User: Here are the two sequences.
Target, a bacterial copper ion binding protein: MTTTVIRIDGMSCGHCVNWIEQALRRIEGISEAMVDMERQQAKVSFDETTVTNDMMAEAIEKAGYKVAEFIDAG
Starting binder, a nanobody: QVQLVETGGGLVQAGGSLRLSCAASGNTSSIDGNGWFRQAPGKQRELVAAIYENGDKDYADSVKGRFTISRDNTKGSVYLQMNSLKPEDTAVYYCAAQVDTGSRYLDVYWGRGTQVTVSS

Folding the sequences together gives this model.
């Protein structure tokens, strides 16, 4: 299990958290997705053997947002 | 495939009301969430309101208390009631649907958009 933080452009509403979290949680291998609207970030825990950063970025972009960067603690 | 068509946009005076409708067709039984986005000229598209399968609703802070999202489960239609409209609400409004197609991702389908113009 690995955790990453994703900076997301276009999160201007205070409560669009569920829309983005639902998009991420559909990906098999994601165990947690927590959106922080004030930081414009999503904190995601995932199985690094099955889930890649590109997969998370694609889900966010399909949901109507842009990934600005991955802010990885590792 | 899901197809979405918005209706109800138009020109309205500040303080007025409009009701947007989103008609969905195709494989609508797998919709996990419905949303209304808007995009004003020179701005990024933003989520305005969402309604999810379990009935939960989300609203942008700028529209909370003025806009109401609703869904008619028998017709599969989604509505956005917009009250106390302001010139700042002027934008193209897009209906969106998150759809579980069995793929790795939630697919998102978008309508063509409907113009809402609020004059002062």
């Amino acid at each position: 299990m690995t955790t990453t933080v994703i900076r997301i452009d276009g999160m201007s509403c205070g409560h669009c958290v569920n829309w983005i979290e639902q998009a991420l949680r559909r990906i098999e291998g994601i165990s947690e997705a927590m959106v922080d609207m004030e930081r414009q970030q999503a904190k995601v825990s995932f199985d690094e053997t099955t889930v890649t950063n590109d997969m998370m970025a694609e889900a966010i972009e399909k949901a109507g947002y842009k990934v600005a960067e991955f802010i990885d603690a590792g | 495939q899901v197809q979405l068509v918005e209706t109800g946009g138009g020109l309205v005076q500040a303080g007025g009301s409009l009701r947007l409708s989103c008609a969905a067709s195709g494989n609508t039984s797998s919709i996990d969430g419905n949303g209304w986005f808007r995009q004003a000229p020179g701005k990024q598209r933003e989520l305005v309101a969402a309604i999810y399968e379990n009935g939960d609703k989300d609203y942008a802070d700028s529209v909370k208390g003025r806009f109401t999202i609703s869904r008619d489960n028998t017709k599969g239609s989604v509505y956005l009631q917009m009250n106390s409209l302001k010139p700042e609400d002027t934008a193209v409004y897009y209906c969106a649907a998150q759809v579980d197609t069995g793929s790795r991702y939630l697919d998102v389908y978008w309508g063509r958009g409907t113009q809402v113009t609020v004059s002062s």
Where does the nanobody sit?

Advisor: It covers the target's helical residues from Asn18 to Arg26, plus Lys62 and Ala63, and nearby loop residues including Ser12, His15, Cys16 and Tyr65. Numbering is sequential along each chain, with no antibody scheme. All structures and binding effects here are computed, not measured. Each candidate mutates the binder and is compared with the baseline, the best design so far.

User: Does Asn34 to Thr with Gln98 to Met strengthen binding?

Advisor: No, predicted binding gets weaker, so the starting design remains the baseline. Gln98, in CDR3, hydrogen-bonds to target Gln22 and the backbone of target Trp19. Met packs against both and target Ala23, but cannot replace those bonds, a plausible cost. Position 34, in CDR1, only grazes target Trp19 either way.

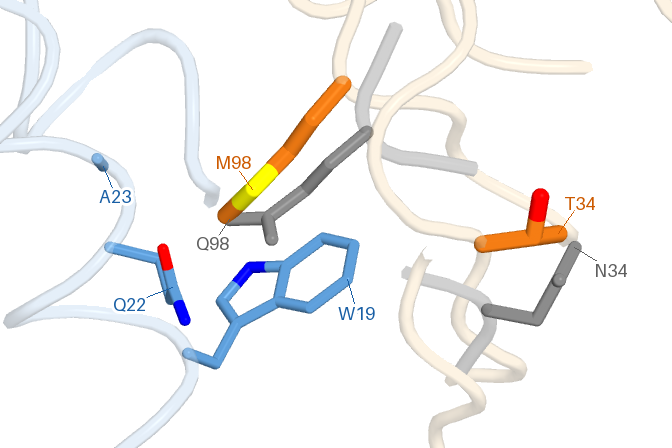
Gln98 to Met and Asn34 to Thr near Trp19, Gln22 and Ala23, with old side chains gray, new ones orange and target residues blue. Dashes in these pictures mark polar contacts in a single prediction; the text goes by what most predictions agree on, which may be fewer bonds.

User: Does Asp58 to Asn with Leu106 to Lys tend to improve or spoil binding?

Advisor: It is predicted to spoil it badly, and the baseline stays. Asp58, in CDR2, lies against target His15 and hydrogen-bonds to target Asn18, while Leu106, in CDR3, rests on target Gln22 and Arg26. The candidate has no reliable pose, so I can only suggest that losing an acid and putting a positive charge beside Arg26 are unfavorable.

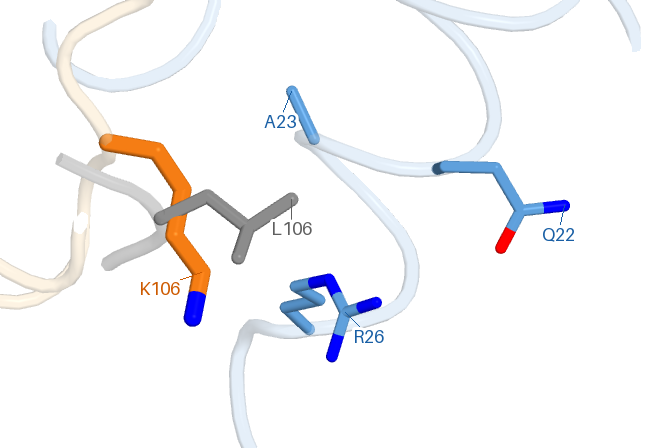
Leu106 to Lys near target Gln22, Ala23 and Arg26.

User: What would you expect from Gly33 to Ala with Tyr52 to Phe?

Advisor: Stronger predicted binding, making this the baseline. In CDR1, Ala33 adds a methyl group that packs on target Trp19, which Gly hardly reached. In CDR2, Phe52 keeps its ring against target Asn18 and Trp19, while giving up the hydrogen bond to the Trp19 backbone. Nonpolar packing around the tryptophan may matter more than that bond, though either mutation could be responsible.

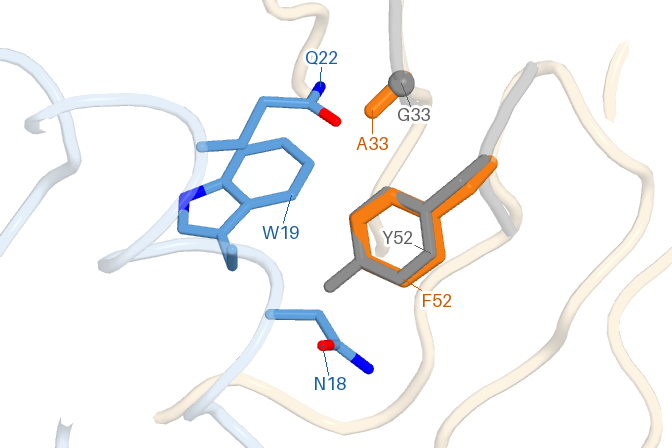
Tyr52 to Phe and Gly33 to Ala near target Asn18, Trp19 and Gln22.

User: Would Phe52 to Tyr with Gln98 to Met loosen the hold?

Advisor: Yes, the modelled hold loosens, and neither is kept. Tyr52 regains its bond to the backbone of target Trp19, but Met98 forfeits both glutamine hydrogen bonds, and binder Ala33 slips off Trp19. Those losses may outweigh the restored bond.

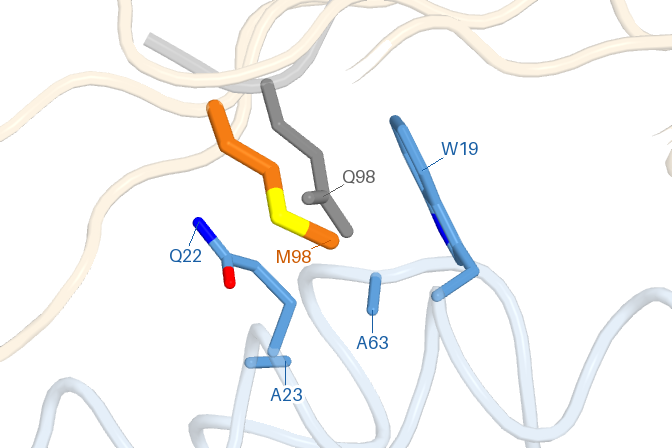
Gln98 to Met near target Trp19, Gln22, Ala23 and Ala63.

User: Does Asp32 to Glu with Asn34 to Thr strengthen binding?

Advisor: Yes, it is predicted to, and both enter the baseline. Their own contacts don't explain it: before and after, these CDR1 positions just brush target Gln22 and Trp19, respectively. In the binder's framework, Glu46 gains a hydrogen bond to target Ser12 and Ala60 packs on target Cys13, so the effect may be indirect.

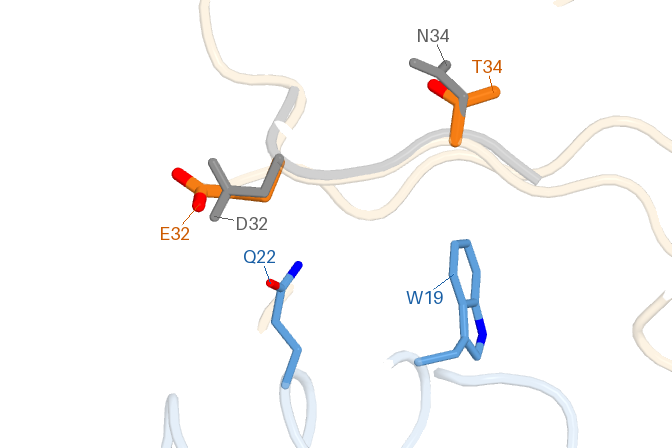
Asp32 to Glu and Asn34 to Thr near target Trp19 and Gln22.

User: Do Glu32 to Asp, Glu53 to Arg and Arg104 to Pro together improve or spoil binding?

Advisor: They spoil it in the prediction and are dropped. Arg104, in CDR3, packs on target Met55, whereas Pro only skims target Arg26 and Ile27. Position 32 stays marginal, and position 53, in CDR2, has no stable contact. Binder Asp58 also leaves target Cys16, and binder Asp61 loses its bond to target His15, so the cost may be spread out.

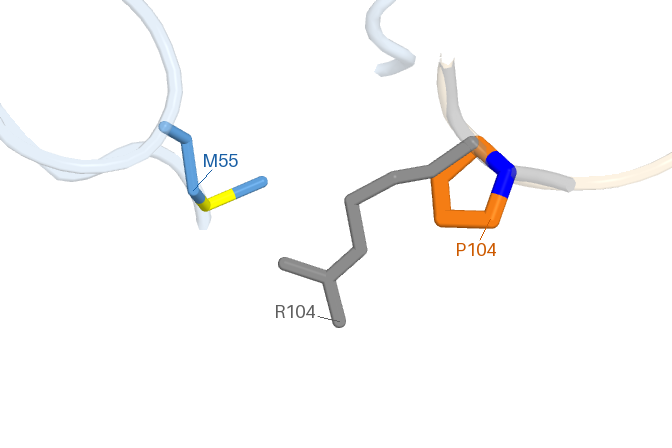
Arg104 to Pro near target Met55.

User: What should Tyr59 to Lys, Tyr105 to Phe and Leu106 to Asp do?

Advisor: Weaken predicted binding greatly, leaving the baseline as it is. Tyr105, in CDR3, lies across target Ile27, Met55, Glu58, Ala59 and Lys62, while Phe scarcely reaches Lys62. Asp106 abandons leucine's packing on target Gln22 and Arg26, despite a charge that might suit arginine. Binder position 59, in CDR2, stays peripheral, so lost CDR3 packing is the likelier cause.

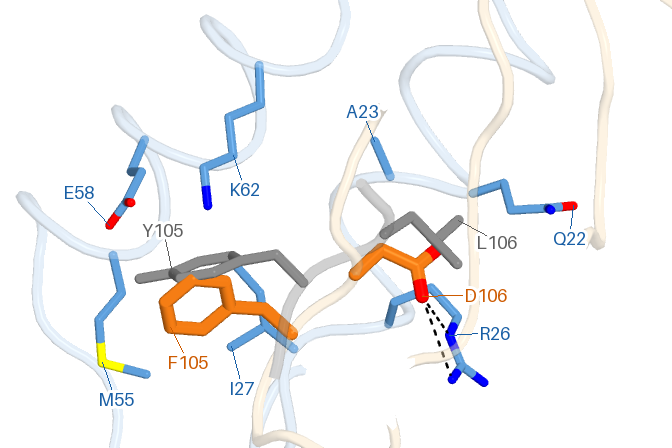
Tyr105 to Phe and Leu106 to Asp near target Gln22, Arg26, Ile27, Met55 and Lys62.

User: Would Lys57 to Ile, Gln98 to Met and Arg104 to Pro loosen the hold?

Advisor: Yes, it is expected to loosen, so none is adopted. Position 57, in CDR2, makes no lasting contact. Pro104 trades target Met55 for a backbone-to-backbone hydrogen bond with target Glu28. But Met98 again lacks glutamine's bonds, and binder contacts with target Ser12, Cys13 and Cys16 are lost, which may cost more.

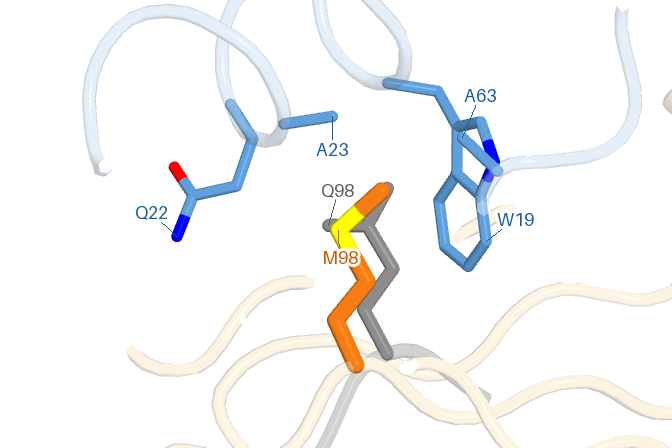
Gln98 to Met near target Trp19, Gln22, Ala23 and Ala63.

User: Does Glu53 to Arg with Arg104 to Pro strengthen binding?

Advisor: No, computed binding gets weaker, and the baseline stands. Arg53 finds no partner, and Pro104 leaves target Met55 without bonding to target Glu28. This pair falls short even with binder Glu32 retained, so the earlier loss need not have come from Asp32.

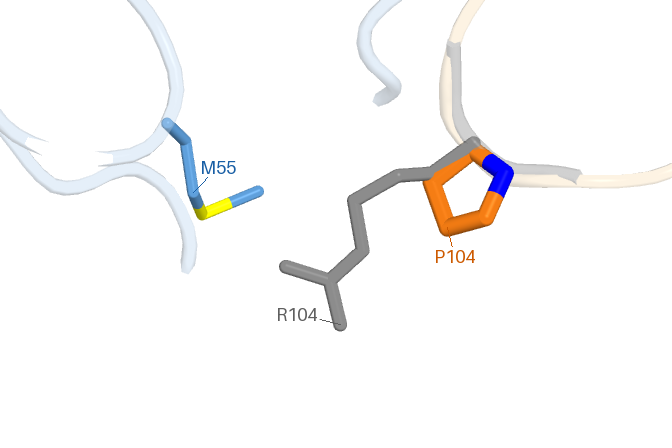
Arg104 to Pro near target Met55.

User: Does Gln98 to Met with Arg104 to Pro improve or spoil binding?

Advisor: The prediction is that it spoils it, so the baseline is unchanged. Pro104 bonds to the backbone of target Glu28, and binder Glu32 gains a salt bridge to target Arg26. These apparently cannot offset the losses, which include the Gln98 hydrogen bonds and binder Phe52's packing on target Gln22.

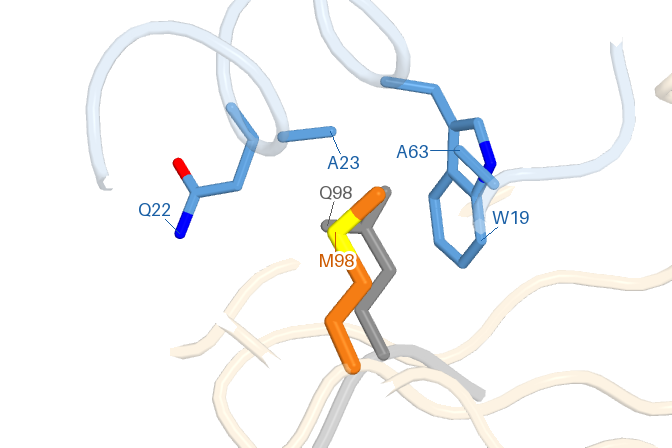
Gln98 to Met near target Trp19, Gln22, Ala23 and Ala63.

User: What would you expect from Ser103 to Arg with Val108 to Thr?

Advisor: Weaker predicted binding, and neither carries forward. In CDR3, Ser103 bonds through its backbone to target Arg26. Arg103 loses that bond and sits near target Lys62, where like charges may repel. Thr108 keeps valine's contact with Lys62 and adds target Ala63, but the binder loses contacts with target Ser12, Cys13 and Cys16.

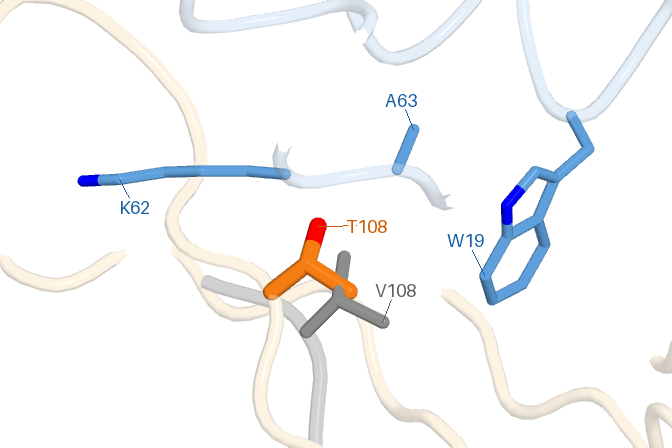
Val108 to Thr near target Trp19, Lys62 and Ala63.

User: Would Phe52 to Ile with Asp58 to Ile loosen the hold?

Advisor: Yes, drastically in the model, and both are discarded. Phe52 covers target Asn18, Trp19 and Gln22, while Asp58 touches target His15 and Cys16 and bonds to Asn18. Isoleucine offers neither a flat ring nor a hydrogen-bonding side chain, but without a trustworthy pose that explanation is tentative.

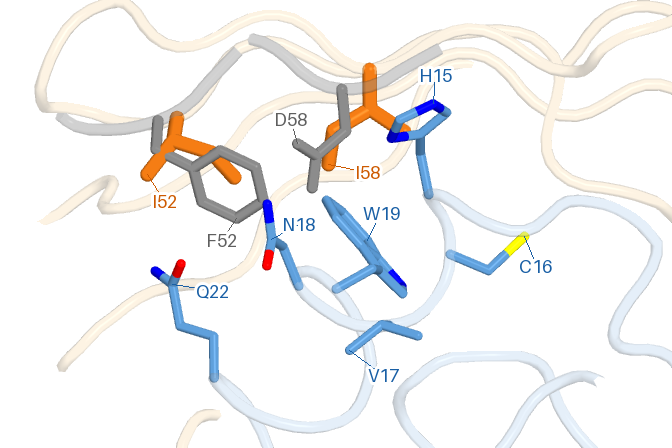
Asp58 to Ile and Phe52 to Ile near target His15, Cys16, Asn18, Trp19 and Gln22.

User: Do Glu32 to Gly, Ala33 to Leu and Tyr59 to Leu strengthen binding?

Advisor: No, predicted binding gets much weaker, and the baseline holds. Gly32 loses its slight contact with target Gln22, and Leu59 gains a backbone bond to target His15. Leu33 still packs on target Trp19, but binder Phe52 comes away from Trp19 and Gln22, suggesting that the bulkier leucine crowds it out.

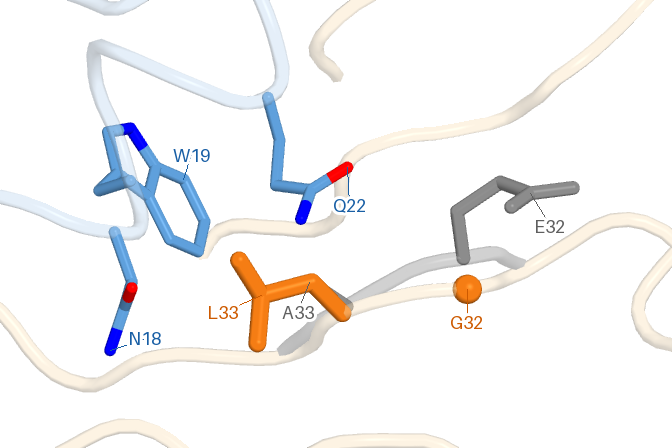
Ala33 to Leu and Glu32 to Gly near target Asn18, Trp19 and Gln22.

User: Does Gln98 to Ala with Tyr105 to Pro improve or spoil binding?

Advisor: It is computed to spoil it severely, and neither is retained. No dependable pose emerges. Ala cannot make glutamine's bonds to target Trp19 and Gln22, and Pro removes the broad ring lying on target Ile27 and its neighbors while restricting the backbone. Either could be the cause.

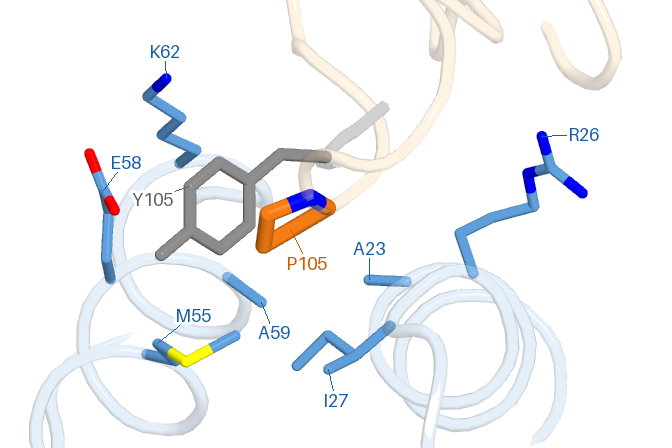
Tyr105 to Pro near target Ile27, Met55, Glu58, Ala59 and Lys62.

User: What should Glu32 to Asp, Gln98 to Met and Arg104 to Pro do?

Advisor: Weaken predicted binding sharply, so the baseline stays. Asp32 forms a salt bridge with target Arg26 and Pro104 bonds to target Glu28, but the Gln98 bonds go, along with contacts to target Ser12, Cys13 and Cys16. The same Met98 and Pro104 pair fares less badly with Glu32, suggesting that the longer acid suits this setting.

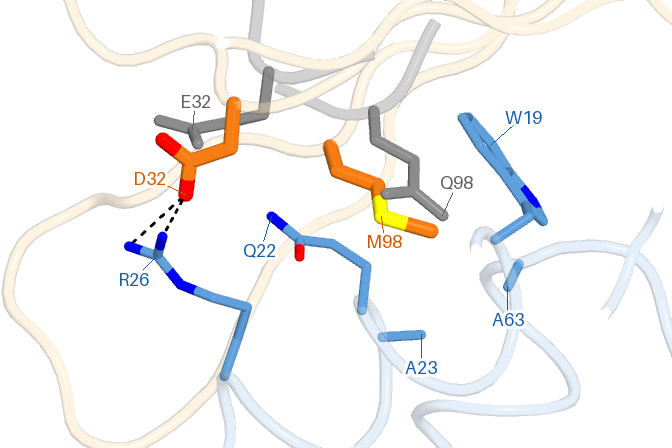
Gln98 to Met and Glu32 to Asp near target Trp19, Gln22, Ala23 and Arg26.

User: Would Phe52 to Tyr, Asp58 to Asn and Gln98 to Asn loosen the hold?

Advisor: Yes, the predicted hold is far looser, with no credible pose, and all are dropped. These modest changes add a hydroxyl, remove a charge and shorten an amide, all around target Asn18 and Trp19. That patch may demand precise reach and chemistry.

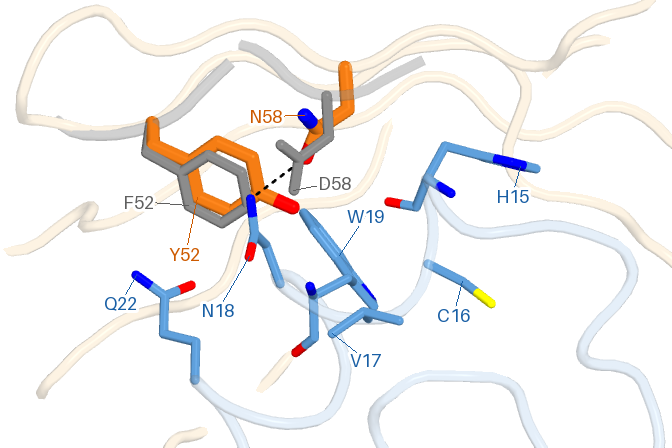
Phe52 to Tyr and Asp58 to Asn near target His15, Cys16, Asn18, Trp19 and Gln22.

User: Does Gly102 to Ala with Arg104 to Tyr strengthen binding?

Advisor: No, modelled binding gets weaker, and the baseline remains. Tyr104 packs on target Ile27 and Met55 and hydrogen-bonds to target Glu58, but binder Tyr105 loses Ile27 and Met55, so the two rings seem to compete. Ala102, also in CDR3, loses glycine's faint touch on target Arg26.

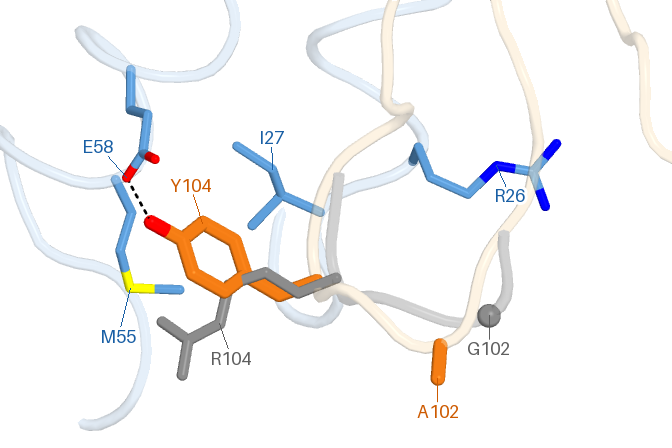
Arg104 to Tyr and Gly102 to Ala near target Arg26, Ile27, Met55 and Glu58.

User: Do Lys57 to Ile, Ser103 to Arg and Arg104 to Pro improve or spoil binding?

Advisor: They are predicted to improve it, and all join the baseline. Pro104 packs on target Glu28 and bonds to its backbone, while Ile57 and Arg103 have no consistent contact. Binder Glu32 forms a salt bridge with target Arg26, binder Val108 reaches target Ala63, and framework Trp110 bonds to the backbone of target Lys62. Tyr105 gives up target Met55, Glu58 and Ala59. Proline may help reshape CDR3, with Gln98 still anchoring it, but no single mutation can take the credit.

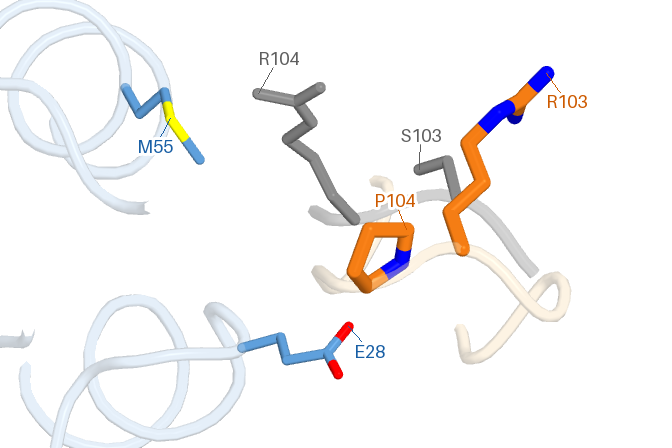
Arg104 to Pro and Ser103 to Arg near target Glu28 and Met55.

User: What would you expect from Thr34 to Gly, Pro104 to Ile and Leu106 to Phe?

Advisor: Weaker predicted binding, so none is kept. Gly34 remains marginal, and Phe106 adds target Ala23 to leucine's contacts. However, Ile104 loses the bond to target Glu28, binder Arg103 moves near the like-charged target Lys62, and the gains just made by binder Glu32, Val108 and Trp110 vanish. This fits the idea that proline supports the loop's arrangement.

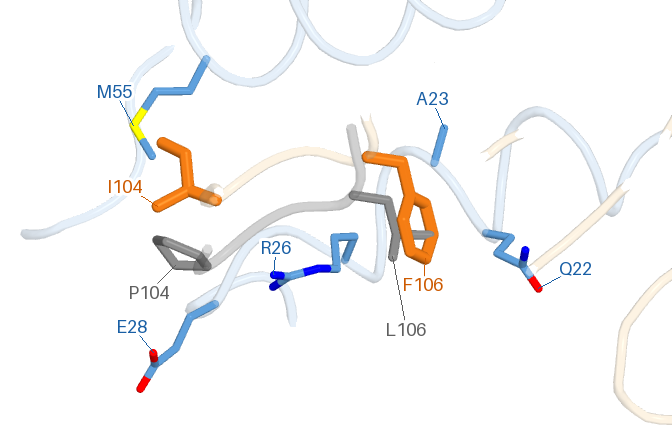
Leu106 to Phe and Pro104 to Ile near target Gln22, Ala23, Arg26, Glu28 and Met55.

User: Which design is best overall?

Advisor: The current baseline, predicted to bind far better than the start, with a confidently modelled interface. It carries Asp32 to Glu, Gly33 to Ala, Asn34 to Thr, Tyr52 to Phe, Lys57 to Ile, Ser103 to Arg and Arg104 to Pro.
Its sequence: QVQLVETGGGLVQAGGSLRLSCAASGNTSSIEATGWFRQAPGKQRELVAAIFENGDIDYADSVKGRFTISRDNTKGSVYLQMNSLKPEDTAVYYCAAQVDTGRPYLDVYWGRGTQVTVSS

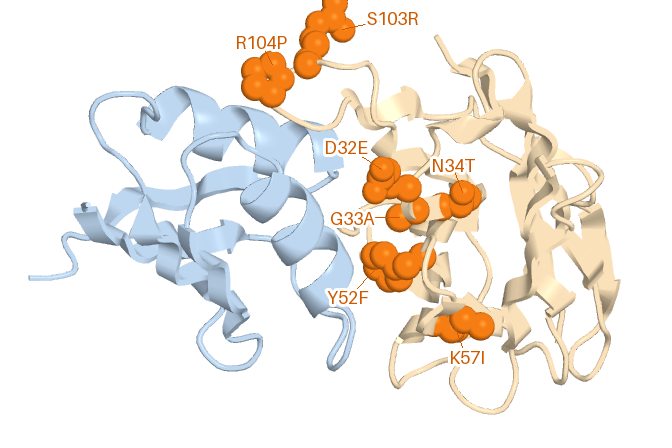
The whole final complex, target pale blue and binder pale orange, with side chains that differ from the start as orange spheres.

User: What does this target want from a binder?

Advisor: The predictions favor a snug nonpolar surround for target Trp19, built from a small Ala33, an aromatic Phe52 and framework Phe37 and Leu47. Beside it, they favor Gln98 bonding to target Trp19 and Gln22, and Asp58 bonding to target Asn18. Target Arg26 suits the acids Glu32 and Asp100, plus nonpolar packing from Leu106. Further along CDR3, Tyr105 rests on target Ile27, Val108 and Trp110 hold the stretch around target Lys62, and Pro104 meets target Glu28, though it appears in an improved candidate only alongside Ile57 and Arg103.

They disfavor replacing binder Asp58, Gln98 or Tyr105, adding bulk at binder position 33, putting a charge at binder position 106, and letting a positive side chain settle near target Lys62. Because the mutations always come in groups, these preferences are inferences about combinations.